Mutations in a minibinder against an EfeO-type cupredoxin-like protein

The target is an EfeO-type cupredoxin-like domain-containing protein from Sulfitobacter sp. JL08.

Target sequence: MCLASIGRADEQVIIVMSNTFFPDISYVEVGDTIRFVNSTTQDQTIISADAAWSVGPLAAGQEAVMTVVQGISTEFRSAALVSMDGSFSFAPTPME

Starting binder: RRRDEKWVEIYIRFTDGSEPIKIYHQVPKDLKNIKEYLEPLVKAYLKLEPGKKVKDVRVKVRYPDDPGMVEYLDLKV

Computed backbone of the complex, before any changes:
């Protein structure tokens, strides 16, 4: 029965902070939704490293949801805040 | 990508018995005070769970270049 439960969609939350995405790594499956929450006081746009997708602009406190699709670019950053990177991983979560 | 960062697993339990929240995050290898770094992040996350009372917040610190080394911390949030 292990394969029958893999397609269940889950919501993952990523908070945009002024110094990091929290969490900065999200373990995902195709079909999961990602809820980005802008916890900063500035407009924030999240953009994939290859610019294939973007979310925003999000005003302070605003949220948006995207869906993890097959082949999605897994590396992303803040368009406004330099050196702020995040990622999705399709690997199994670390055990324990 | 920083392969030499520390990994933290953050476990948030609530007094109402709801399913614990598990969060994975990377912190700089040289970070001296992991508690001070993580507490504001967890507090920001908990704003998304209004009306729930935290039972405890436990952190497991893992080191990618020494996987047998594990530390445990409790956060005050």
């Amino acid at each position: 029965m292990c394969l029958a439960s893999i397609g269940r969609a889950d919501e993952q939350v990523i908070i945009v902070m002024s110094n990091t995405f929290f969490p900065d790594i999200s373990y995902v499956e195709v079909g999961d939704t990602i809820r980005f929450v802008n916890s900063t006081t500035q407009d924030q746009t999240i953009i994939s490293a290859d610019a294939a997708w973007s979310v925003g602009p999000l005003a302070a406190g605003q949220e948006a949801v995207m869906t993890v699709v097959q082949g999605i670019s897994t590396e992303f950053r803040s368009a406004a805040l330099v050196s702020m990177d995040g990622s999705f991983s399709f690997a199994p979560t670390p055990m324990e | 990508r920083r392969r030499d960062e520390k990994w933290v697993e953050i476990y948030i339990r609530f007094t109402d018995g709801s399913e614990p929240i598990k969060i994975y995050h990377q912190v700089p290898k040289d970070l001296k005070n992991i508690k001070e770094y993580l507490e504001p992040l967890v507090k920001a996350y908990l704003k998304l769970e209004p009306g729930k009372k935290v039972k405890d917040v436990r952190v497991k610190v893992r080191y990618p270049d020494d996987p047998g080394m594990v530390e445990y911390l409790d956060l005050k949030v």

All structures and binding effects reported here are computed predictions, not measurements.

Step 1. The A44E/Y45D/L48E variant is predicted to bind the target far worse than the starting design, which remains the parent. In the parent, these residues of the binder's first helix cover a nonpolar patch: A44 meets target M17, Y45 meets target V13, I15 and F22, and L48 meets target I15 and V37. The variant cannot be placed reliably on the target, plausibly because three carboxylates are costly to bury there.

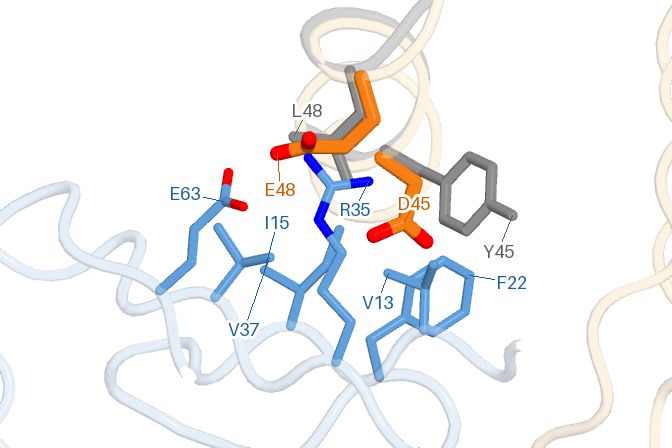
Y45D and L48E, overlaid on the parent's pose near target V13, I15, F22 and V37, with old side chains in gray, new ones in orange and target residues in blue. Here and below, any dashes link polar atoms that lie close in one sampled model; the discussion ignores those that don't recur across predictions.

Step 2. Per the model, Y24T/H25V/Y45W probably lowers affinity sharply, and the parent is kept. On the binder's second strand, Y24 lies against target Y27, T93 and P94, while H25 touches target F22 and P23 and hydrogen-bonds to the backbone and side chain of target D24. Valine cannot make those side-chain bonds, but with no dependable pose for the variant, the three mutations cannot be told apart.

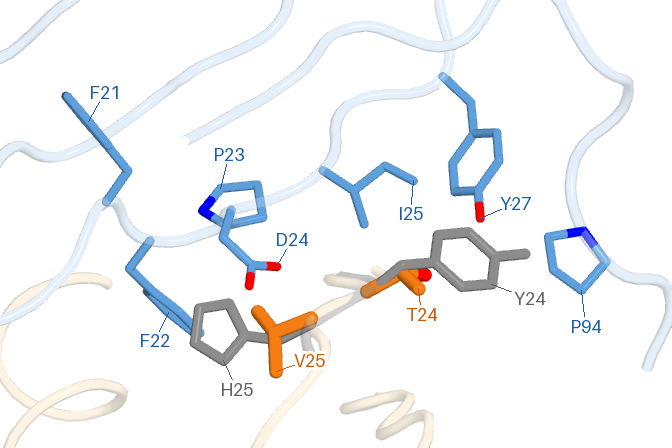
H25V and Y24T, overlaid on the parent's pose near target F22, P23, D24, Y27 and P94.

Step 3. Predicted binding with Y24V improves, and this variant becomes the parent. Valine keeps the contacts with target Y27 and P94 and exchanges target T93 for M95. The binder also settles into a different position, in which its E9, Y11 and K22 all reach target M95. The smaller side chain seems to let that methionine lie against the binder's first two strands.

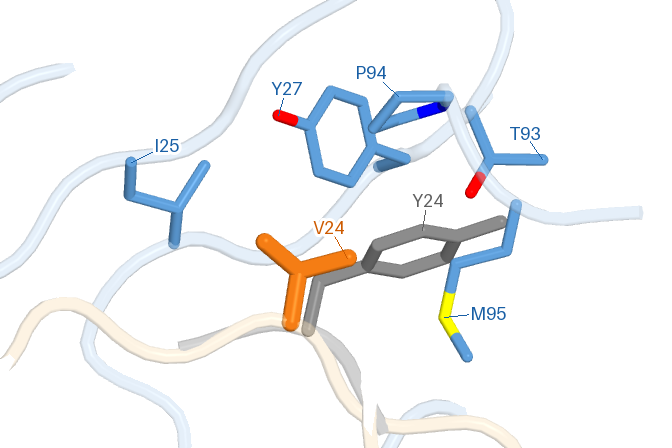
Y24V with target Y27, T93, P94 and M95.

Step 4. I'd call R1E/Y11W/L41V a heavy loser for predicted binding, so it is dropped. In the first helix, V41 still meets target M17 and F22 but misses target T20, which leucine reaches. W11 lacks tyrosine's contact with target M95, and E1 gives up only a marginal contact. The binder moves, and its E9 and V24 also lose target M95. Either the shorter helix residue or the disturbed strand contacts could account for the loss.

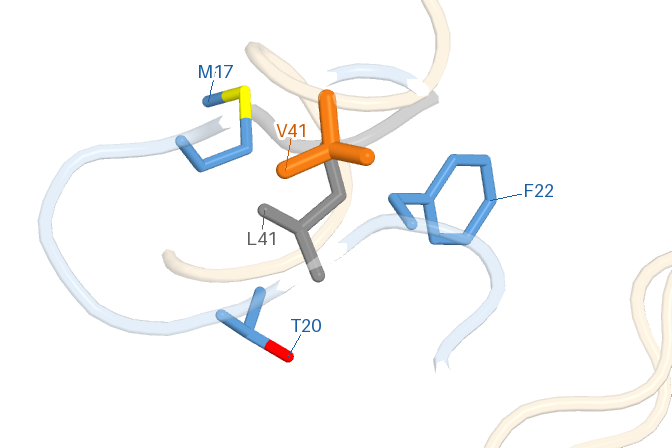
L41V with target M17, T20 and F22.

Step 5. Model output for E9K/Y37L/A44N: severely impaired binding to the target, leaving the parent in place. N44 keeps target M17 and adds a hydrogen bond to target S39, while L37 loses only a faint touch on target N19 and T20. K9 trades its packing against target M95 for hydrogen bonds to the backbone of target P94 and M95. The binder is displaced, however, and its Y11, K22 and V24 all leave target M95. The new polar bonds apparently do not repay that loss.

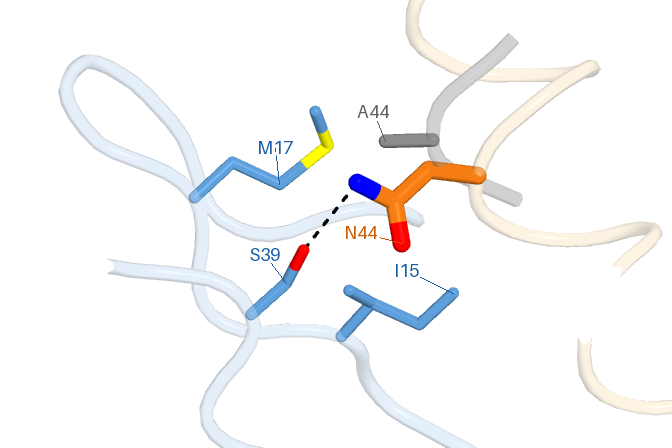
A44N with target I15, M17 and S39.

Step 6. The E9P/I10L/H25S variant is expected to bind much worse and is set aside. S25 only grazes target F22 and D24, whereas histidine spans target T20, F22, P23 and D24 and makes hydrogen bonds. In the first strand, L10 loses target F22 and P9 loses target M95, as do binder Y11 and V24. Proline also removes a backbone hydrogen-bond donor and may distort the strand. Any of the three mutations could contribute.

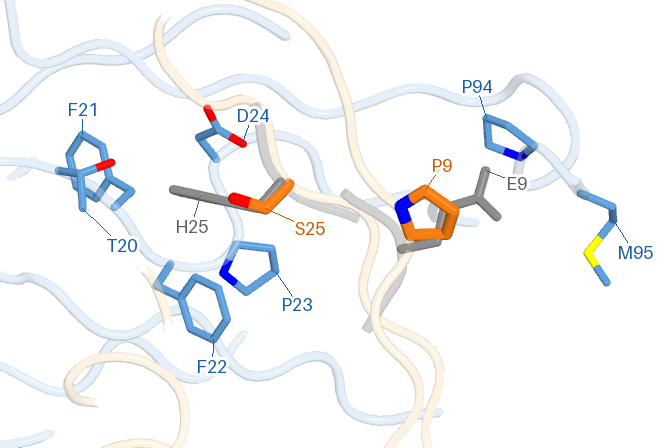
H25S and E9P with target F22, P23, D24, P94 and M95.

Step 7. Per the model, V8L/Q26T/A44R probably boosts affinity, and all three mutations enter the parent. Alanine at 44 touches only target M17, but arginine extends across target I15, M17 and S39 and hydrogen-bonds to S39. Its long aliphatic stem and polar tip appear to suit this border of the nonpolar patch. On the second strand, T26 keeps glutamine's backbone hydrogen bond to target D24 and adds another bond to that residue, though it packs less. L8, like valine, makes no lasting contact. Binder W7 gains target I25 and binder L38 gains target F22, while binder L48 loses target V37. No single mutation can be credited.

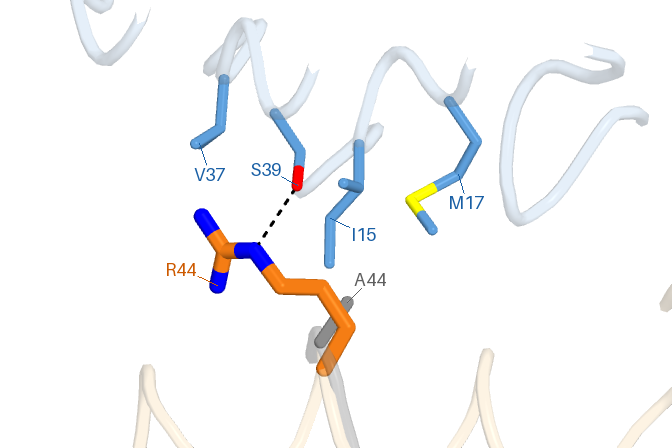
A44R with target I15, M17, V37 and S39.

Step 8. Predicted binding with Y11R/I23L/Y45W holds, and the parent is retained. L23, in the second strand, covers target F22 and P23 as isoleucine does. W45 keeps target V13, I15 and F22 and adds a hydrogen bond to the V13 backbone, while R11 loses only a slight touch on target M95. Binder V24 gains a backbone pairing with target I25 but leaves target M95, and binder L48 leaves target I15. These and smaller changes seem to balance out.

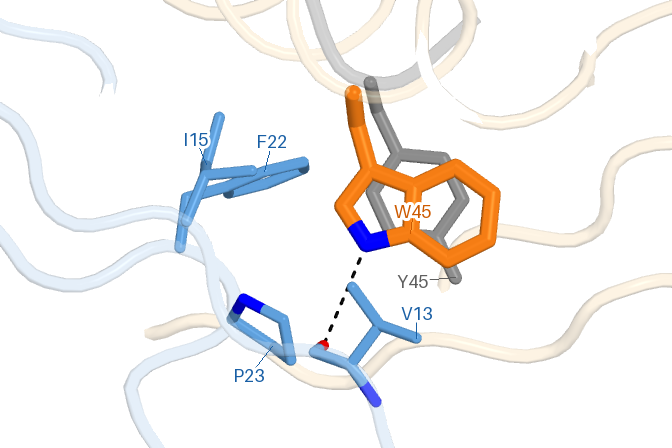
Y45W with target V13, I15, F22 and P23.

Step 9. I'd call E49Q a loser for predicted binding, and it is not adopted. In the parent, this binder loop residue has no persistent contact with the target. Glutamine brushes target V13, and neighboring binder L48 gains target V37 and a backbone hydrogen bond to target R35. The contacts do not explain the decline.

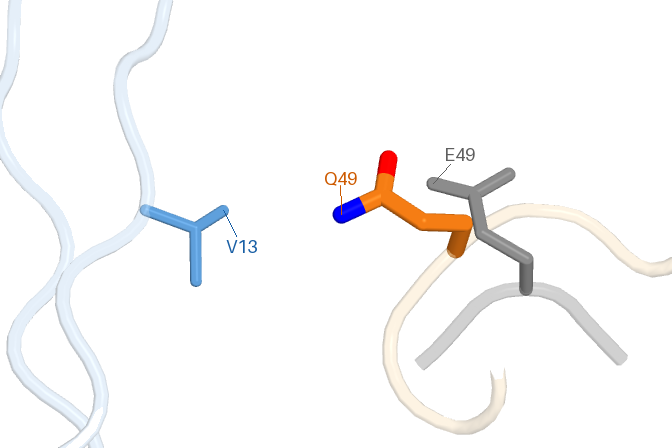
E49Q with target V13.

Step 10. Model output for V24Y/L41Y/D56S: greatly impaired binding, so the parent stands. The restored Y24 again meets target T93 in place of M95, and binder E9 and K22 lose target M95 too, largely reversing step 3. Y41 reaches the same target M17, T20 and F22 as leucine, but binder L38 loses target F22. Position 56, in the third strand, stays out of contact. The reversion is a likely contributor, though the bulkier Y41 may add to the cost.

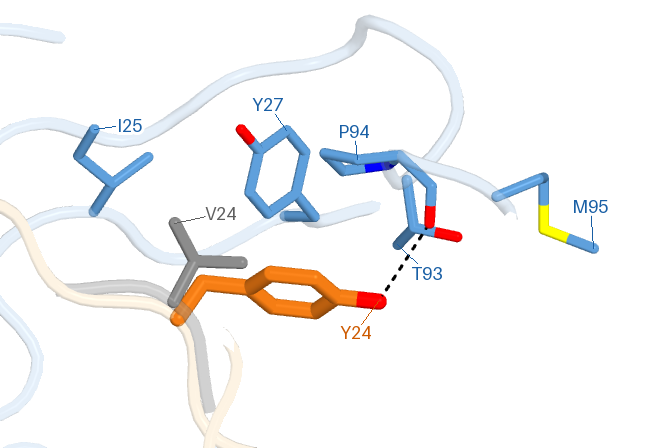
V24Y with target Y27, T93, P94 and M95.

Step 11. The R2K/E9K/Y11A variant is predicted to bind worse and is discarded. K2, near the binder's N-terminus, forms a new salt bridge with target D24. K9 keeps target M95 and adds packing and a hydrogen bond to the backbone of target P94, while A11 loses a weak touch on target M95. Binder E5 now sits near target D24, and repulsion between these acids may offset the gains, but the contacts give no clear cause.

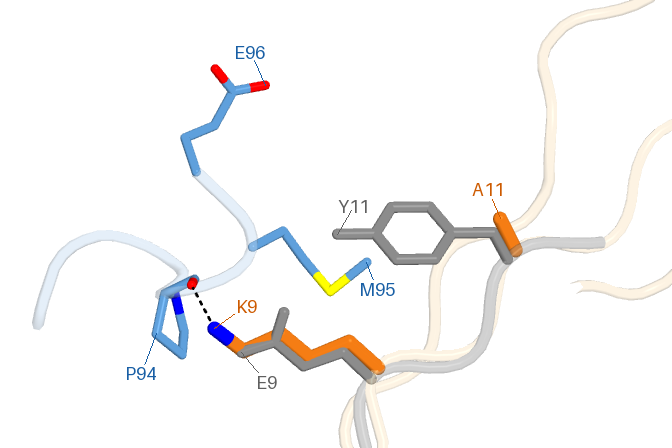
E9K and Y11A with target P94, M95 and E96.

Step 12. Per the model, E9M/K22A/Y45W probably lowers affinity, and the parent is unchanged. M9 touches target P94 as well as M95, and W45 keeps tyrosine's three partners. In the second strand, A22 gives up lysine's packing against target M95 and its hydrogen bond to the backbone of target E96. Binder V24 also loses target M95, and binder L38 loses target F22. Removing the lysine is a plausible cause, though it is not tested alone.

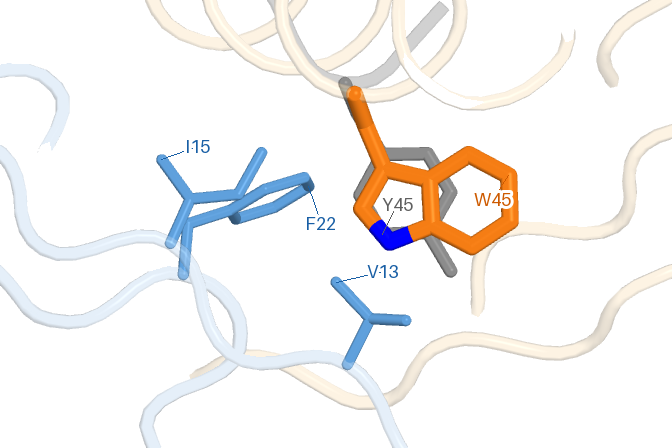
Y45W with target V13, I15 and F22.

Step 13. Predicted binding with Y45W alone holds, and the parent keeps its tyrosine. Both rings cover target V13, I15 and F22, so the patch appears to accept either aromatic residue. This suggests that the losses in steps 2 and 12 arise mainly from the accompanying mutations.

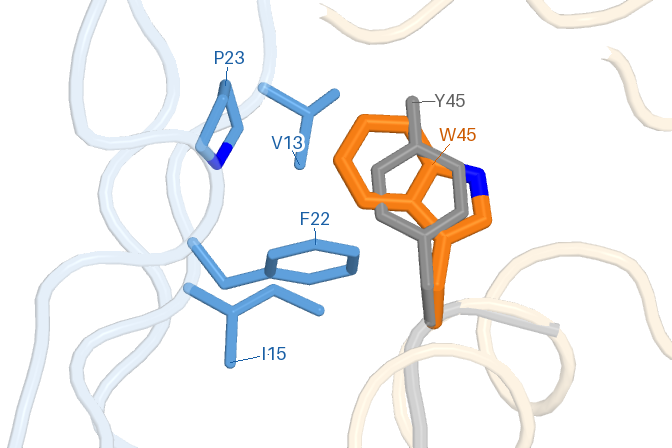
Y45W with target V13, I15, F22 and P23.

Step 14. I'd call I23L neutral for predicted binding, and it is not carried forward. Leucine lies against target F22 and P23 just as isoleucine does. Binder V24 gains target I25 and binder V42 gains target F22, while binder H25 loses target P23. A nonpolar side chain of this size seems sufficient, whichever way it branches.

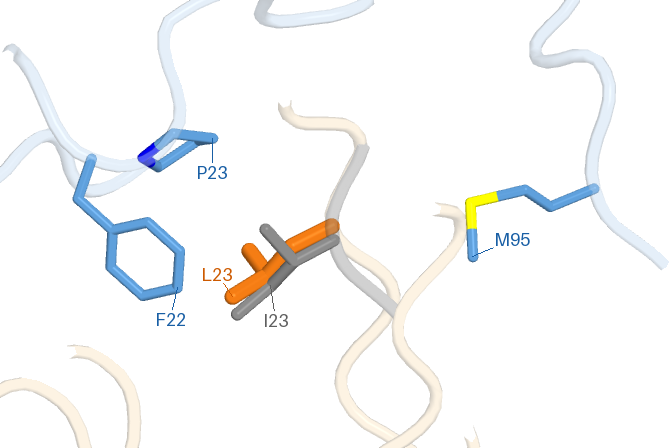
I23L with target F22, P23 and M95.

Step 15. Model output for L41N: strongly impaired binding, and the parent keeps leucine. Asparagine still meets target M17 and F22 but misses target T20, as valine does in step 4, and binder V24 loses target M95. An amide is probably a poor match for these nonpolar neighbors. As a single mutation, this shows how much the prediction depends on position 41.

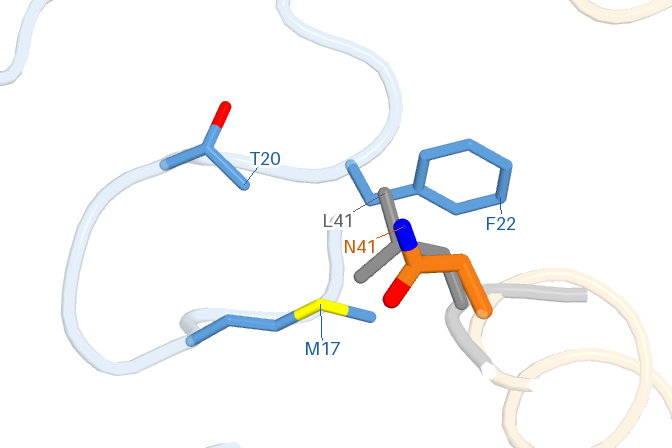
L41N with target M17, T20 and F22.

Step 16. The E19L/I23D/R44I variant is expected to bind far worse and is rejected. D23 keeps target P23 but loses target F22, and it brings a charge to a nonpolar site. I44 covers target I15 and M17 but loses arginine's contact and hydrogen bond with target S39. Loop position 19 stays out of contact, and binder V42 gains target F22. The mutations at 23 and 44 are the likelier causes, in unknown shares.

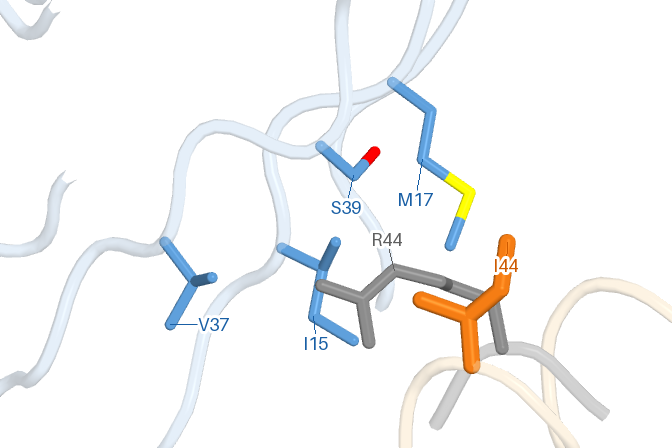
R44I with target I15, M17, V37 and S39.

The best design is the parent from step 7, which carries V8L/Y24V/Q26T/A44R. It is predicted to bind far better than the starting design, and its interface is modelled with confidence.

Final binder: RRRDEKWLEIYIRFTDGSEPIKIVHTVPKDLKNIKEYLEPLVKRYLKLEPGKKVKDVRVKVRYPDDPGMVEYLDLKV

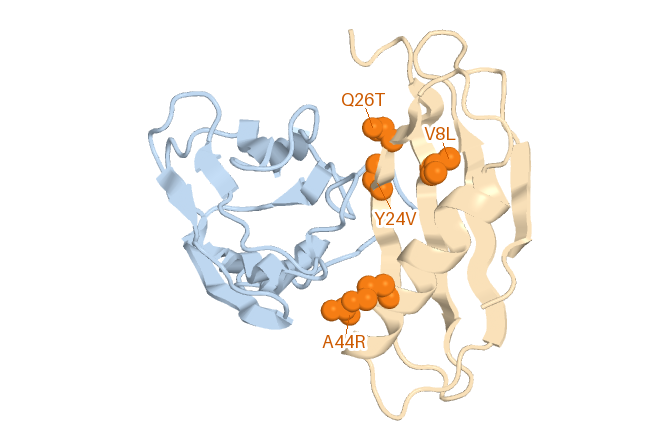
The final complex, with the target in pale blue, the binder in pale orange and side chains that differ from the start as orange spheres.

The predictions favor a binder that covers the target's nonpolar patch at V13, I15, M17 and F22. Target F22 is central, meeting binder I10, I23, H25, L38, L41 and Y45. Leucine is preferred at binder position 41, tyrosine or tryptophan serves at 45, and isoleucine or leucine serves at 23. At 44, the favored design has an arginine that spans the patch's border and bonds to target S39.

Along the binder's second strand, the predictions favor valine over tyrosine at 24, which appears to let target M95 rest against binder E9, K22 and V24. The best design also has H25 and T26 hydrogen-bonding to target D24, and K22 bonding to the backbone of target E96. Apart from those at 23, 24, 41 and 45, these preferences rest on combined mutations and are less certain.

The predictions disfavor acidic residues facing the nonpolar patch, asparagine at binder position 41, and combinations that replace H25 or K22. Added hydrogen bonds or salt bridges do not by themselves signal better predicted binding, and even removing the charge of binder E49, outside the interface, is disfavored.